Biochemist: Our target is the RsbT co-antagonist protein RsbRD N-terminal domain-containing protein from unclassified Acidobacteriota. Its sequence is: MSSSTGRADFDRRVDTIEEAYEFFLAYASQGLPSDHSSATGQQIRQYLQGCDTALAGLGDFVLAFVDHAGLDQARYRAFVAVIERDARDAGAAIQLVLSLSAIGSQVIDNLNASIHLRALLTDLFLIDEVLKTASRA
The starting minibinder has the sequence: SRRSELRELYEIAKALAESGPDPNSVISRLAQRIAKKIEEALESDDPDDAYDELRQSVEGLLIVLLRHGSPEERKVAARLLERLDEMERENQ

Here is the predicted structure of the unmutated complex.
């Protein structure tokens, strides 16, 4: 198993999460009372599920990369725990929204305002920059 | 034309990405992502297809800042929302 294969999967998952959040912003702006009887409404559930799926195992790439690069395992493992907790919290919020019989723009606006997805994205941006910096050294 | 509207939308997204003494890095990155999509739409053969979705993405980002941003972010969001509304009135 090569780290480049794992890196591509990690990047694809991050892109999936970012694309979903962008769609959530668009959906929140539309003032829809529910996801029923519209093409956009069909898409919101697809994006929520796709985002949730992309959350699984985000820390695995970081741990595999750190192992292959011979980096400080202890500090990286501690931060991977942060990523995994934020991913679980984001997943819980997404699953709560998916449990609703109707998903309107207001509940998505509240999801967008919640800390969970933004905290996760901040974690992912930080670790990406840290890994780039460590590779240059 | 939709090209003119897309160019203005691009400028709004770029302003948001570069804005403020205290930008949210997630918001700034999303604004940059949206700006890139607008640029791609302007280079495409059929730019009108993407306009409504891109406008809604920009508006949604501004609303998040207006509702949940710092005082400086709220000022920027309010100003840029006014530009967006003005653009739409001019094309009525």
């Amino acid at each position: 198993m090569s780290s480049s294969t794992g890196r591509a999967d990690f990047d694809r998952r991050v892109d999936t999460i970012e694309e979903a959040y962008e769609f959530f912003l668009a959906y929140a702006s539309q003032g829809l009372p529910s996801d029923h009887s519209s093409a956009t409404g069909q898409q919101i559930r697809q994006y929520l599920q796709g985002c949730d799926t992309a959350l699984a195992g985000l820390g695995d790439f970081v741990l595999a990369f750190v192992d292959h690069a011979g980096l400080d395992q202890a500090r990286y493992r501690a931060f991977v725990a942060v990523i995994e907790r934020d991913a679980r919290d984001a997943g819980a919020a997404i699953q709560l929204v998916l449990s609703l019989s109707a998903i309107g723009s207001q509940v998505i606006d509240n999801l967008n305002a919640s800390i969970h997805l933004r905290a996760l994205l901040t974690d992912l941006f930080l670790i990406d920059e840290v890994l780039k910096t460590a590779s240059r050294a | 034309s939709r090209r003119s509207e897309l160019r203005e939308l691009y400028e709004i997204a770029k302003a948001l990405a570069e804005s403020g003494p205290d930008p949210n890095s997630v918001i700034s990155r999303l604004a940059q992502r949206i700006a890139k999509k607008i640029e791609e739409a302007l280079e495409s053969d059929d730019p009108d297809d993407a306009y409504d979705e891109l406008r809604q993405s920009v508006e949604g980002l501004l609303i998040v800042l207006l509702r949940h941003g710092s005082p400086e972010e709220r000022k920027v969001a309010a100003r840029l929302l006014e530009r967006l509304d003005e653009m739409e009135r001019e094309n009525q």

Structural biologist: One caution covers everything that follows: the structures and the shifts in binding are a prediction model's estimates, and nothing here was measured at the bench.

Biochemist: The first trial pairs glutamine 56 to leucine with glutamate 59 to glutamine, both on the binder's third helix. Gln56 packs against the target's Ala26 and Gln30 and hydrogen-bonds to Gln30, while Glu59 only grazes the target's Ser29. Which direction does binding move?

Structural biologist: Upward, by prediction, so both mutations enter the template. Leu56 still packs on Gln30 but gives up the hydrogen bond and Ala26. Gln59 touches Ser29 as lightly as before, and the binder's Val26 now also packs on the target's Tyr21. Perhaps an oily side chain suits position 56, but the two changes came together and the contacts don't settle it.

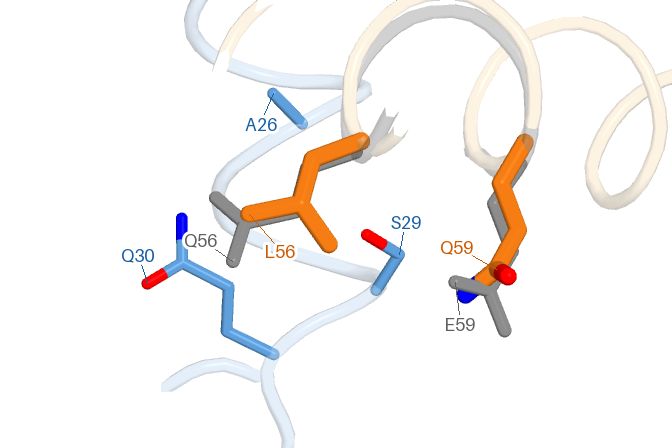
Glutamine 56 to leucine and glutamate 59 to glutamine near the target's Ala26, Ser29 and Gln30, with the old side chains gray, the new ones orange and the target's residues blue. Here and below, any dashes link polar atoms that lie close in one sampled model; the text follows the consensus of the predictions, so the two can differ.

Biochemist: Next come asparagine 24 to phenylalanine, in a loop, and leucine 65 to arginine, on helix 3. Asn24 brushes the target's Phe125, and Leu65 has no steady contact with the target. Suppose both were present. Would this binder become a poorer binder?

Structural biologist: Yes, a poorer one is predicted, and the template stays as it is. The model can't place this variant reliably, so there are no new contacts to read. One possibility is that Leu65 helps hold the binder itself together, where a charged arginine would fit badly, but the pair can't be separated.

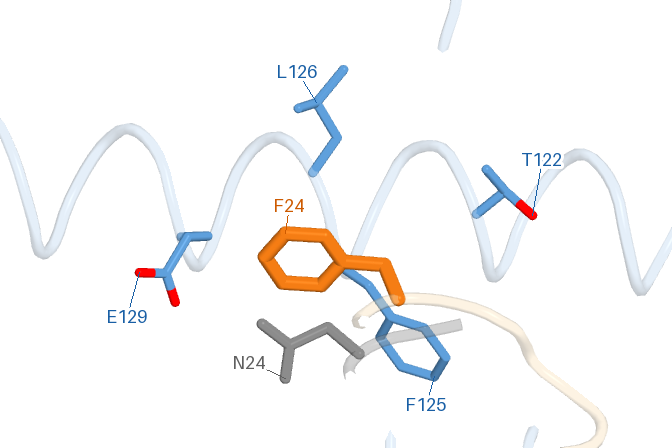
Asparagine 24 to phenylalanine, laid onto the earlier design's pose, near the target's Thr122, Phe125, Leu126 and Glu129.

Biochemist: Hey, leucine 30 to asparagine with histidine 68 to asparagine: good idea or bad idea for binding? Leu30, on helix 2, packs against the target's Glu18 and Tyr21. His68, on helix 3, packs on the target's Ala113.

Structural biologist: Bad idea; predicted binding drops, and the template is unchanged. No trustworthy pose comes back. Asparagine is polar and smaller than leucine, so it probably makes a weaker partner for Tyr21's ring, though the change at 68 may share the blame.

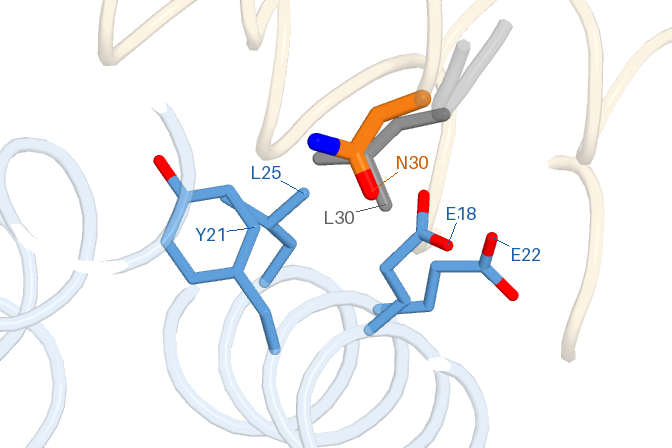
Leucine 30 to asparagine near the target's Glu18, Tyr21, Glu22 and Leu25.

Biochemist: Now lysine 37 to histidine, on helix 2, and leucine 61 to tryptophan, on helix 3. Lys37 forms a salt bridge with the target's Glu22 and packs on it; Leu61 packs on the target's Leu25. Does this variant lose affinity?

Structural biologist: No, predicted affinity is preserved, and the template stands. His37 keeps a hydrogen bond to Glu22 in place of the salt bridge, and Trp61 reaches Tyr21 as well as Leu25. The backbone of the binder's Gly60 also hydrogen-bonds to Ser29. Against that, Val26 lets go of Tyr21, Ile27 of Arg118 and Val64 of Leu25. The gains and losses may simply offset each other.

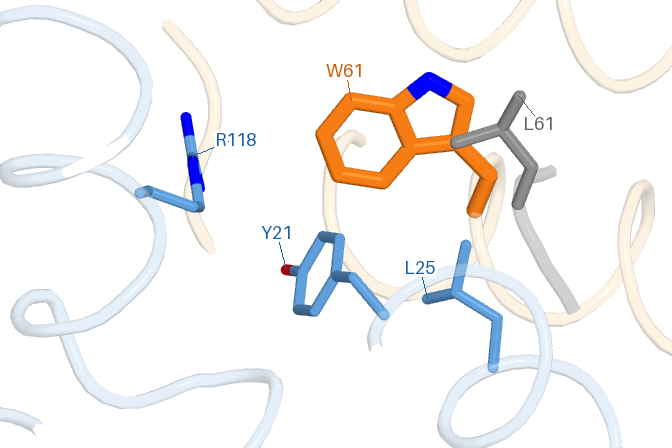
Leucine 61 to tryptophan near the target's Tyr21, Leu25 and Arg118.

Biochemist: Arginine 33 to threonine is a single mutation in helix 2. Arg33 forms salt bridges with four acidic target residues: Asp15, Glu18, Glu19 and Glu22. Which direction does binding move?

Structural biologist: Downward, according to the prediction, so Arg33 stays in the template. The threonine variant has no dependable pose. Threonine is short and uncharged, so it can't answer that acidic cluster, and this time no second mutation clouds the reading.

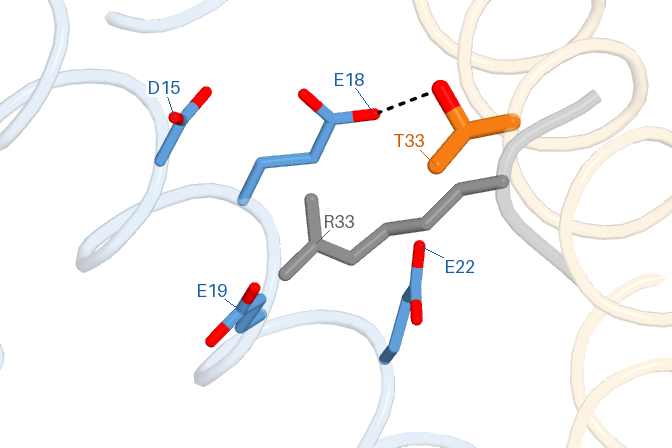
Arginine 33 to threonine near the target's Asp15, Glu18, Glu19 and Glu22.

Biochemist: Suppose arginine 29 to lysine and leucine 56 to phenylalanine were present. Arg29, on helix 2, packs on the target's Phe125, and Leu56 packs on Gln30. Would the binder become a poorer one?

Structural biologist: Yes, it is expected to be poorer, and the template keeps Arg29 and Leu56. The pose is again too uncertain to interpret. Lysine keeps the positive charge, so charge alone doesn't explain the drop. Phenylalanine may be too bulky at 56, but neither mutation was tested by itself.

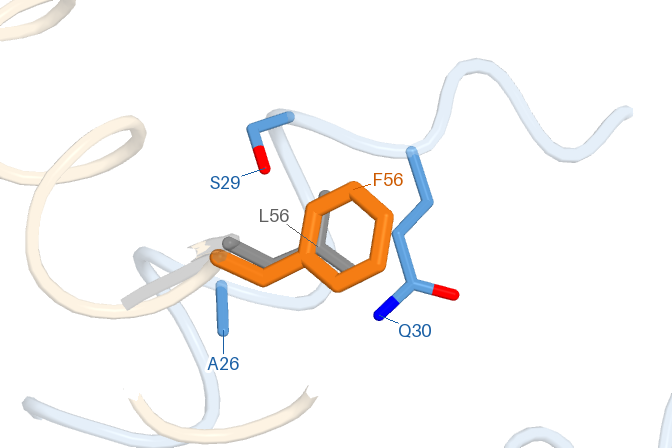
Leucine 56 to phenylalanine near the target's Ala26, Ser29 and Gln30.

Biochemist: Hey, valine 26 to asparagine plus isoleucine 63 to threonine: good idea or bad idea? Val26, on helix 2, packs against the target's Tyr21, Arg118, Leu121, Thr122 and Phe125. Ile63, on helix 3, lightly touches Ser29.

Structural biologist: Bad idea, by the model's estimate: binding weakens and the template holds. No contacts can be read with confidence. Both mutations swap an oily side chain for a polar one, and at 26 that probably spoils the match with Leu121 and Phe125.

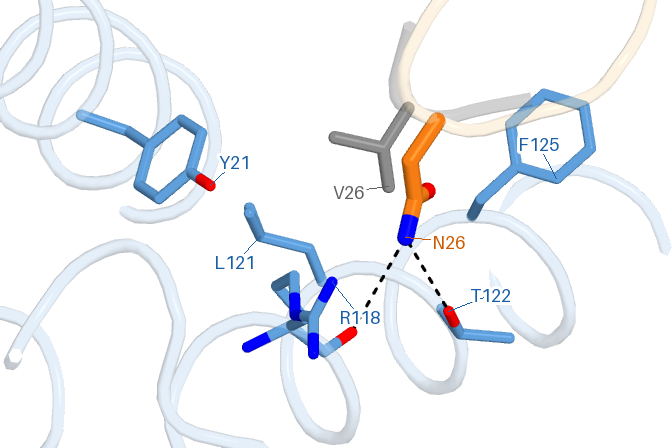
Valine 26 to asparagine near the target's Tyr21, Arg118, Leu121, Thr122 and Phe125.

Biochemist: Lysine 14 to methionine sits on helix 1 and leucine 66 to isoleucine on helix 3. Neither original residue has a steady contact with the target. Does the variant lose affinity?

Structural biologist: No, it is predicted to gain affinity, and both mutations join the template. The new residues don't touch the target either. Elsewhere, the binder's Ser57 now packs on and hydrogen-bonds to Glu22, and Ile63 packs on Ser29, while Leu61 loses Leu25. Any benefit is presumably indirect, and the contacts don't show how it arises.

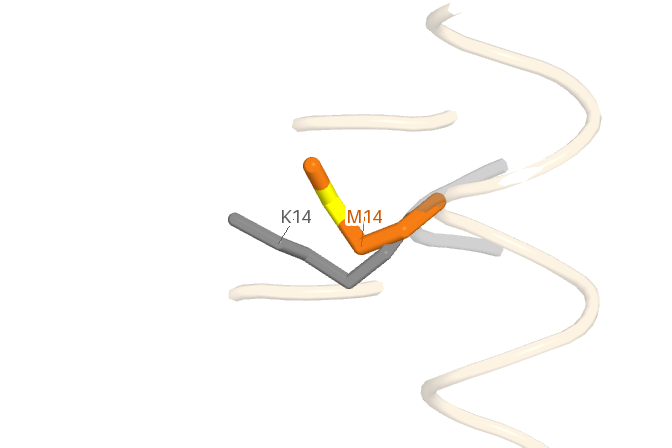
Lysine 14 to methionine, with no target residue close enough to be drawn.

Biochemist: Two larger side chains come next: valine 26 to leucine and isoleucine 63 to tyrosine. Val26 has the same broad set of partners as before, and Ile63 now packs on Ser29. Which direction does binding move?

Structural biologist: Sharply downward in the prediction; the template is kept. Leu26 holds only Arg118 and Leu121, and Tyr63 merely skims Ser29. Ser57 loses Glu22, and Val64 loses Leu25. There are gains, including a salt bridge from Arg29 to Glu18, but they don't make up for this. The added bulk may fit poorly, at one position or both.

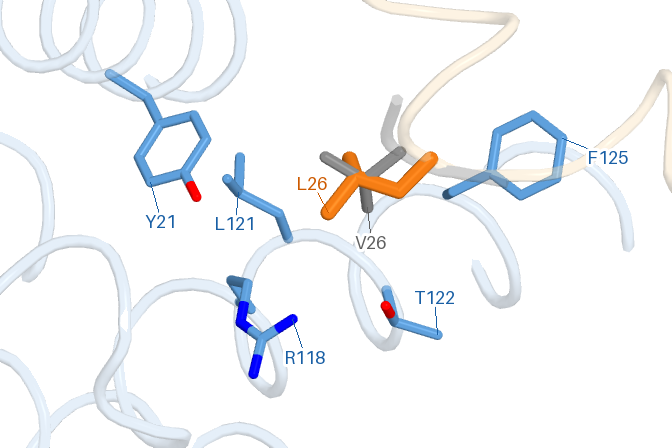
Valine 26 to leucine near the target's Tyr21, Arg118, Leu121, Thr122 and Phe125.

Biochemist: Suppose leucine 56 to methionine were present, alone. Leu56 packs on Gln30. Would this be a poorer binder?

Structural biologist: Yes, a poorer one, the model predicts, so leucine remains in the template. Met56 actually packs on both Ser29 and Gln30. But Ser57 loses its hydrogen bond to Glu22, Ile63 its packing on Ser29, and His68 its hydrogen bond to Asp109. The local gain seems to cost more around it, perhaps because methionine is the more flexible side chain.

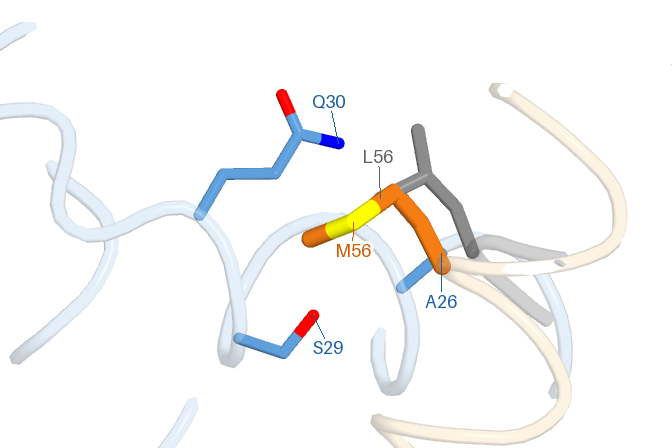
Leucine 56 to methionine near the target's Ala26, Ser29 and Gln30.

Biochemist: Hey, leucine 30 to isoleucine with glycine 60 to valine: good idea or bad? Leu30 packs on Tyr21, and Gly60, on helix 3, lightly touches the target's Leu25, Ala26 and Ser29.

Structural biologist: Bad idea; a large drop is predicted, and the template doesn't move. The pose can't be trusted. Leucine to isoleucine is a mild change, so suspicion falls on valine's extra bulk where glycine sat close to the target, though this pair alone can't prove it.

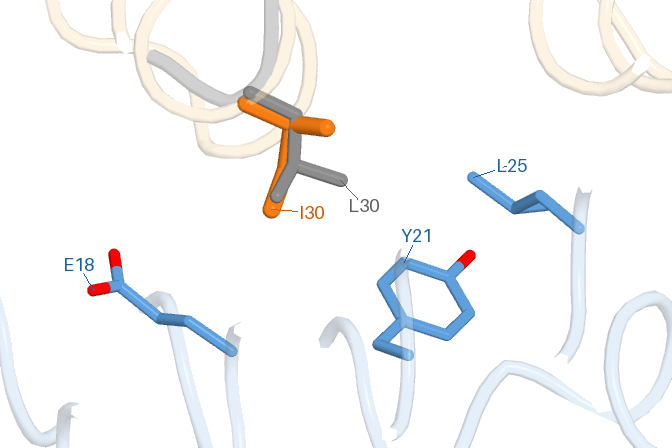
Leucine 30 to isoleucine, laid onto the earlier design's pose, near the target's Glu18, Tyr21 and Leu25.

Biochemist: Isoleucine 27 to phenylalanine and arginine 29 to leucine are neighbors on helix 2. Ile27 just grazes the target's Arg118, and Arg29 packs on Phe125. Does this variant lose affinity?

Structural biologist: Yes, much of it is lost in the prediction, and the template stays put. No reliable contacts emerge. Leucine could still offer Phe125 an oily surface, so losing arginine's charge may matter, but Phe27 could be equally responsible.

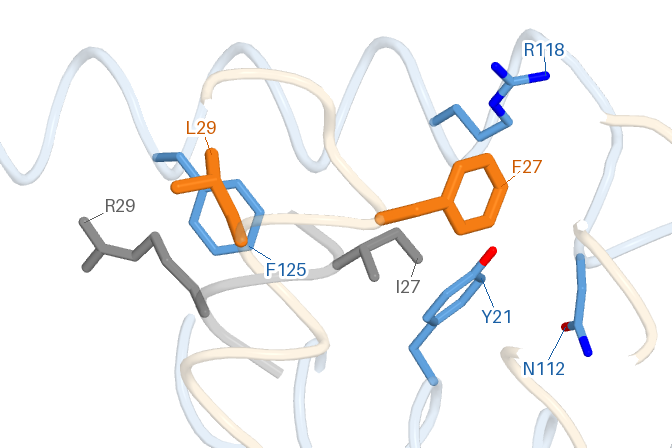
Isoleucine 27 to phenylalanine and arginine 29 to leucine near the target's Tyr21, Asn112, Arg118 and Phe125.

Biochemist: Now isoleucine 34 to lysine, on helix 2, and histidine 68 to tyrosine, on helix 3. Ile34 packs on Glu22; His68 hydrogen-bonds to Asp109 and packs on Ala113. Which direction does binding move?

Structural biologist: Downward, and by a wide margin, as predicted. The template is retained. A lysine near Glu22 sounds favorable on charge alone, yet the model finds no pose it can stand behind. The contacts don't explain the loss, and the two mutations can't be told apart.

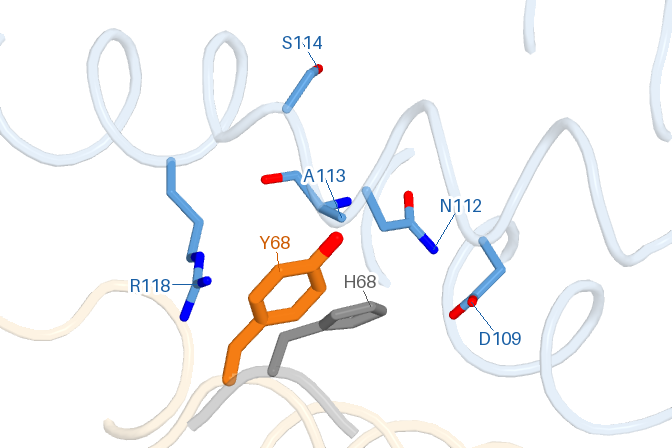
Histidine 68 to tyrosine, laid onto the earlier design's pose, near the target's Asp109, Asn112, Ala113, Ser114 and Arg118.

Biochemist: Suppose valine 64 to phenylalanine were present, a single mutation on helix 3. Val64 packs on Leu25. Would the binder become a poorer one?

Structural biologist: No, a far better one is predicted, and Phe64 enters the template. It keeps Leu25 and adds the target's Asn112 and Arg118. His68 also packs on Asp109, while Val26 gives up Thr122. The likely reason is size: the larger aromatic ring covers more of the target than valine could.

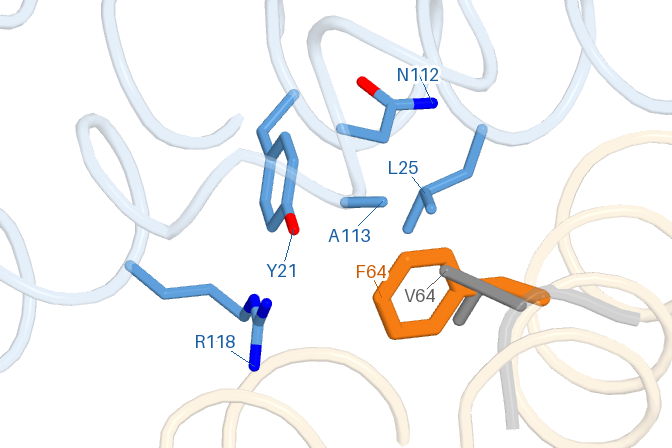
Valine 64 to phenylalanine near the target's Tyr21, Leu25, Asn112, Ala113 and Arg118.

Biochemist: Hey, isoleucine 27 to proline with leucine 30 to isoleucine: good idea or bad idea? Ile27 has no steady contact in this template, and Leu30 packs on Tyr21.

Structural biologist: Neither, really; predicted binding holds steady and the template stays. Ile30 still packs on Tyr21, which may be why little changes. Arg29 gains a salt bridge with Glu18, and Gln59 loses a hydrogen bond to Ser29. Proline usually disturbs a helix, so its tolerance here is surprising, and the contacts don't account for it.

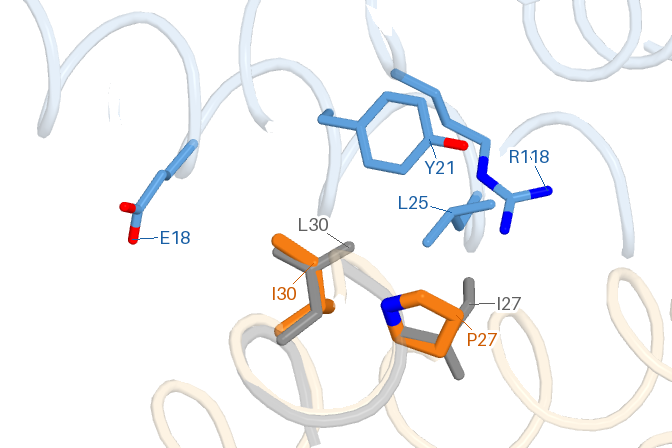
Isoleucine 27 to proline and leucine 30 to isoleucine near the target's Glu18, Tyr21, Leu25 and Arg118.

Biochemist: Leucine 30 to methionine comes with lysine 36 to arginine, both on helix 2. Leu30 packs on Tyr21, and Lys36 has no steady contact. Does the variant lose affinity?

Structural biologist: No, affinity is predicted to be preserved, with no change of template. Met30 packs on Glu18, Tyr21 and Glu22, and Phe64 adds Ala113, but Val26 loses Phe125. Arg36 stays clear of the target, as Lys36 did. Position 30 apparently accepts another oily side chain without profit.

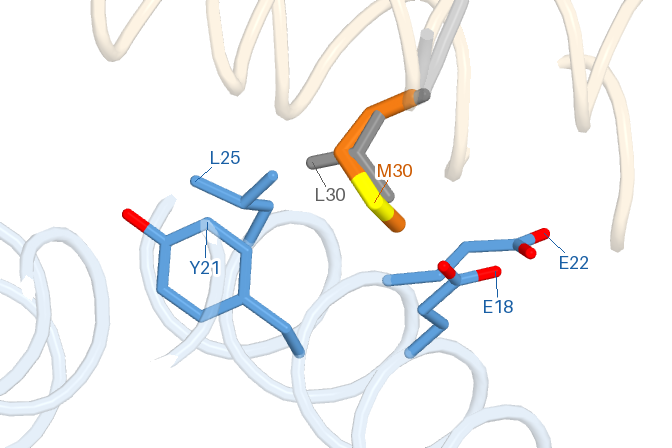
Leucine 30 to methionine near the target's Glu18, Tyr21, Glu22 and Leu25.

Biochemist: Which design is the overall best, then?

Structural biologist: The template carrying Leu56, Gln59, Met14, Ile66 and Phe64, predicted to bind far better than the start. Its sequence is: SRRSELRELYEIAMALAESGPDPNSVISRLAQRIAKKIEEALESDDPDDAYDELRLSVQGLLIFLIRHGSPEERKVAARLLERLDEMERENQ

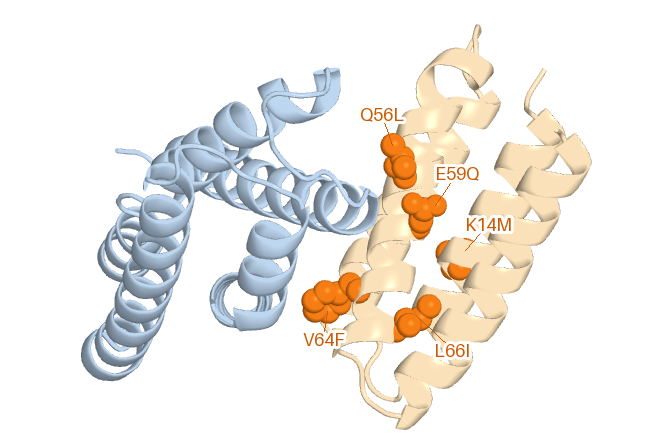
The whole final complex, with the target pale blue, the binder pale orange and the side chains that differ from the start shown as orange spheres.

Biochemist: So what does this target want from a binder?

Structural biologist: The predictions favor two binder helices with distinct jobs. On helix 2, position 33 calls for arginine, facing the acidic patch of Asp15, Glu18, Glu19 and Glu22. Lys37 supports it there, though histidine was tolerated alongside Trp61. Position 30 wants an oily side chain for Tyr21: leucine, isoleucine and methionine all serve, while asparagine came with a loss. Val26 is best left alone, since both asparagine and leucine came with losses. So is Arg29, where neither lysine nor leucine held up, though every one of those trials carried a second mutation.

Biochemist: And helix 3?

Structural biologist: The clearest lesson is a large aromatic at 64, against Leu25, Asn112 and Arg118. Position 56 favors leucine over methionine, and probably over phenylalanine. Arg67, never varied, pairs with Asp109, and His68 works beside it; asparagine and tyrosine at 68 both came with losses, in mixed company. I'd avoid removing the positive charge at 33, putting polar residues at 26 or 30, and, more tentatively, adding bulk at Gly60 or 63.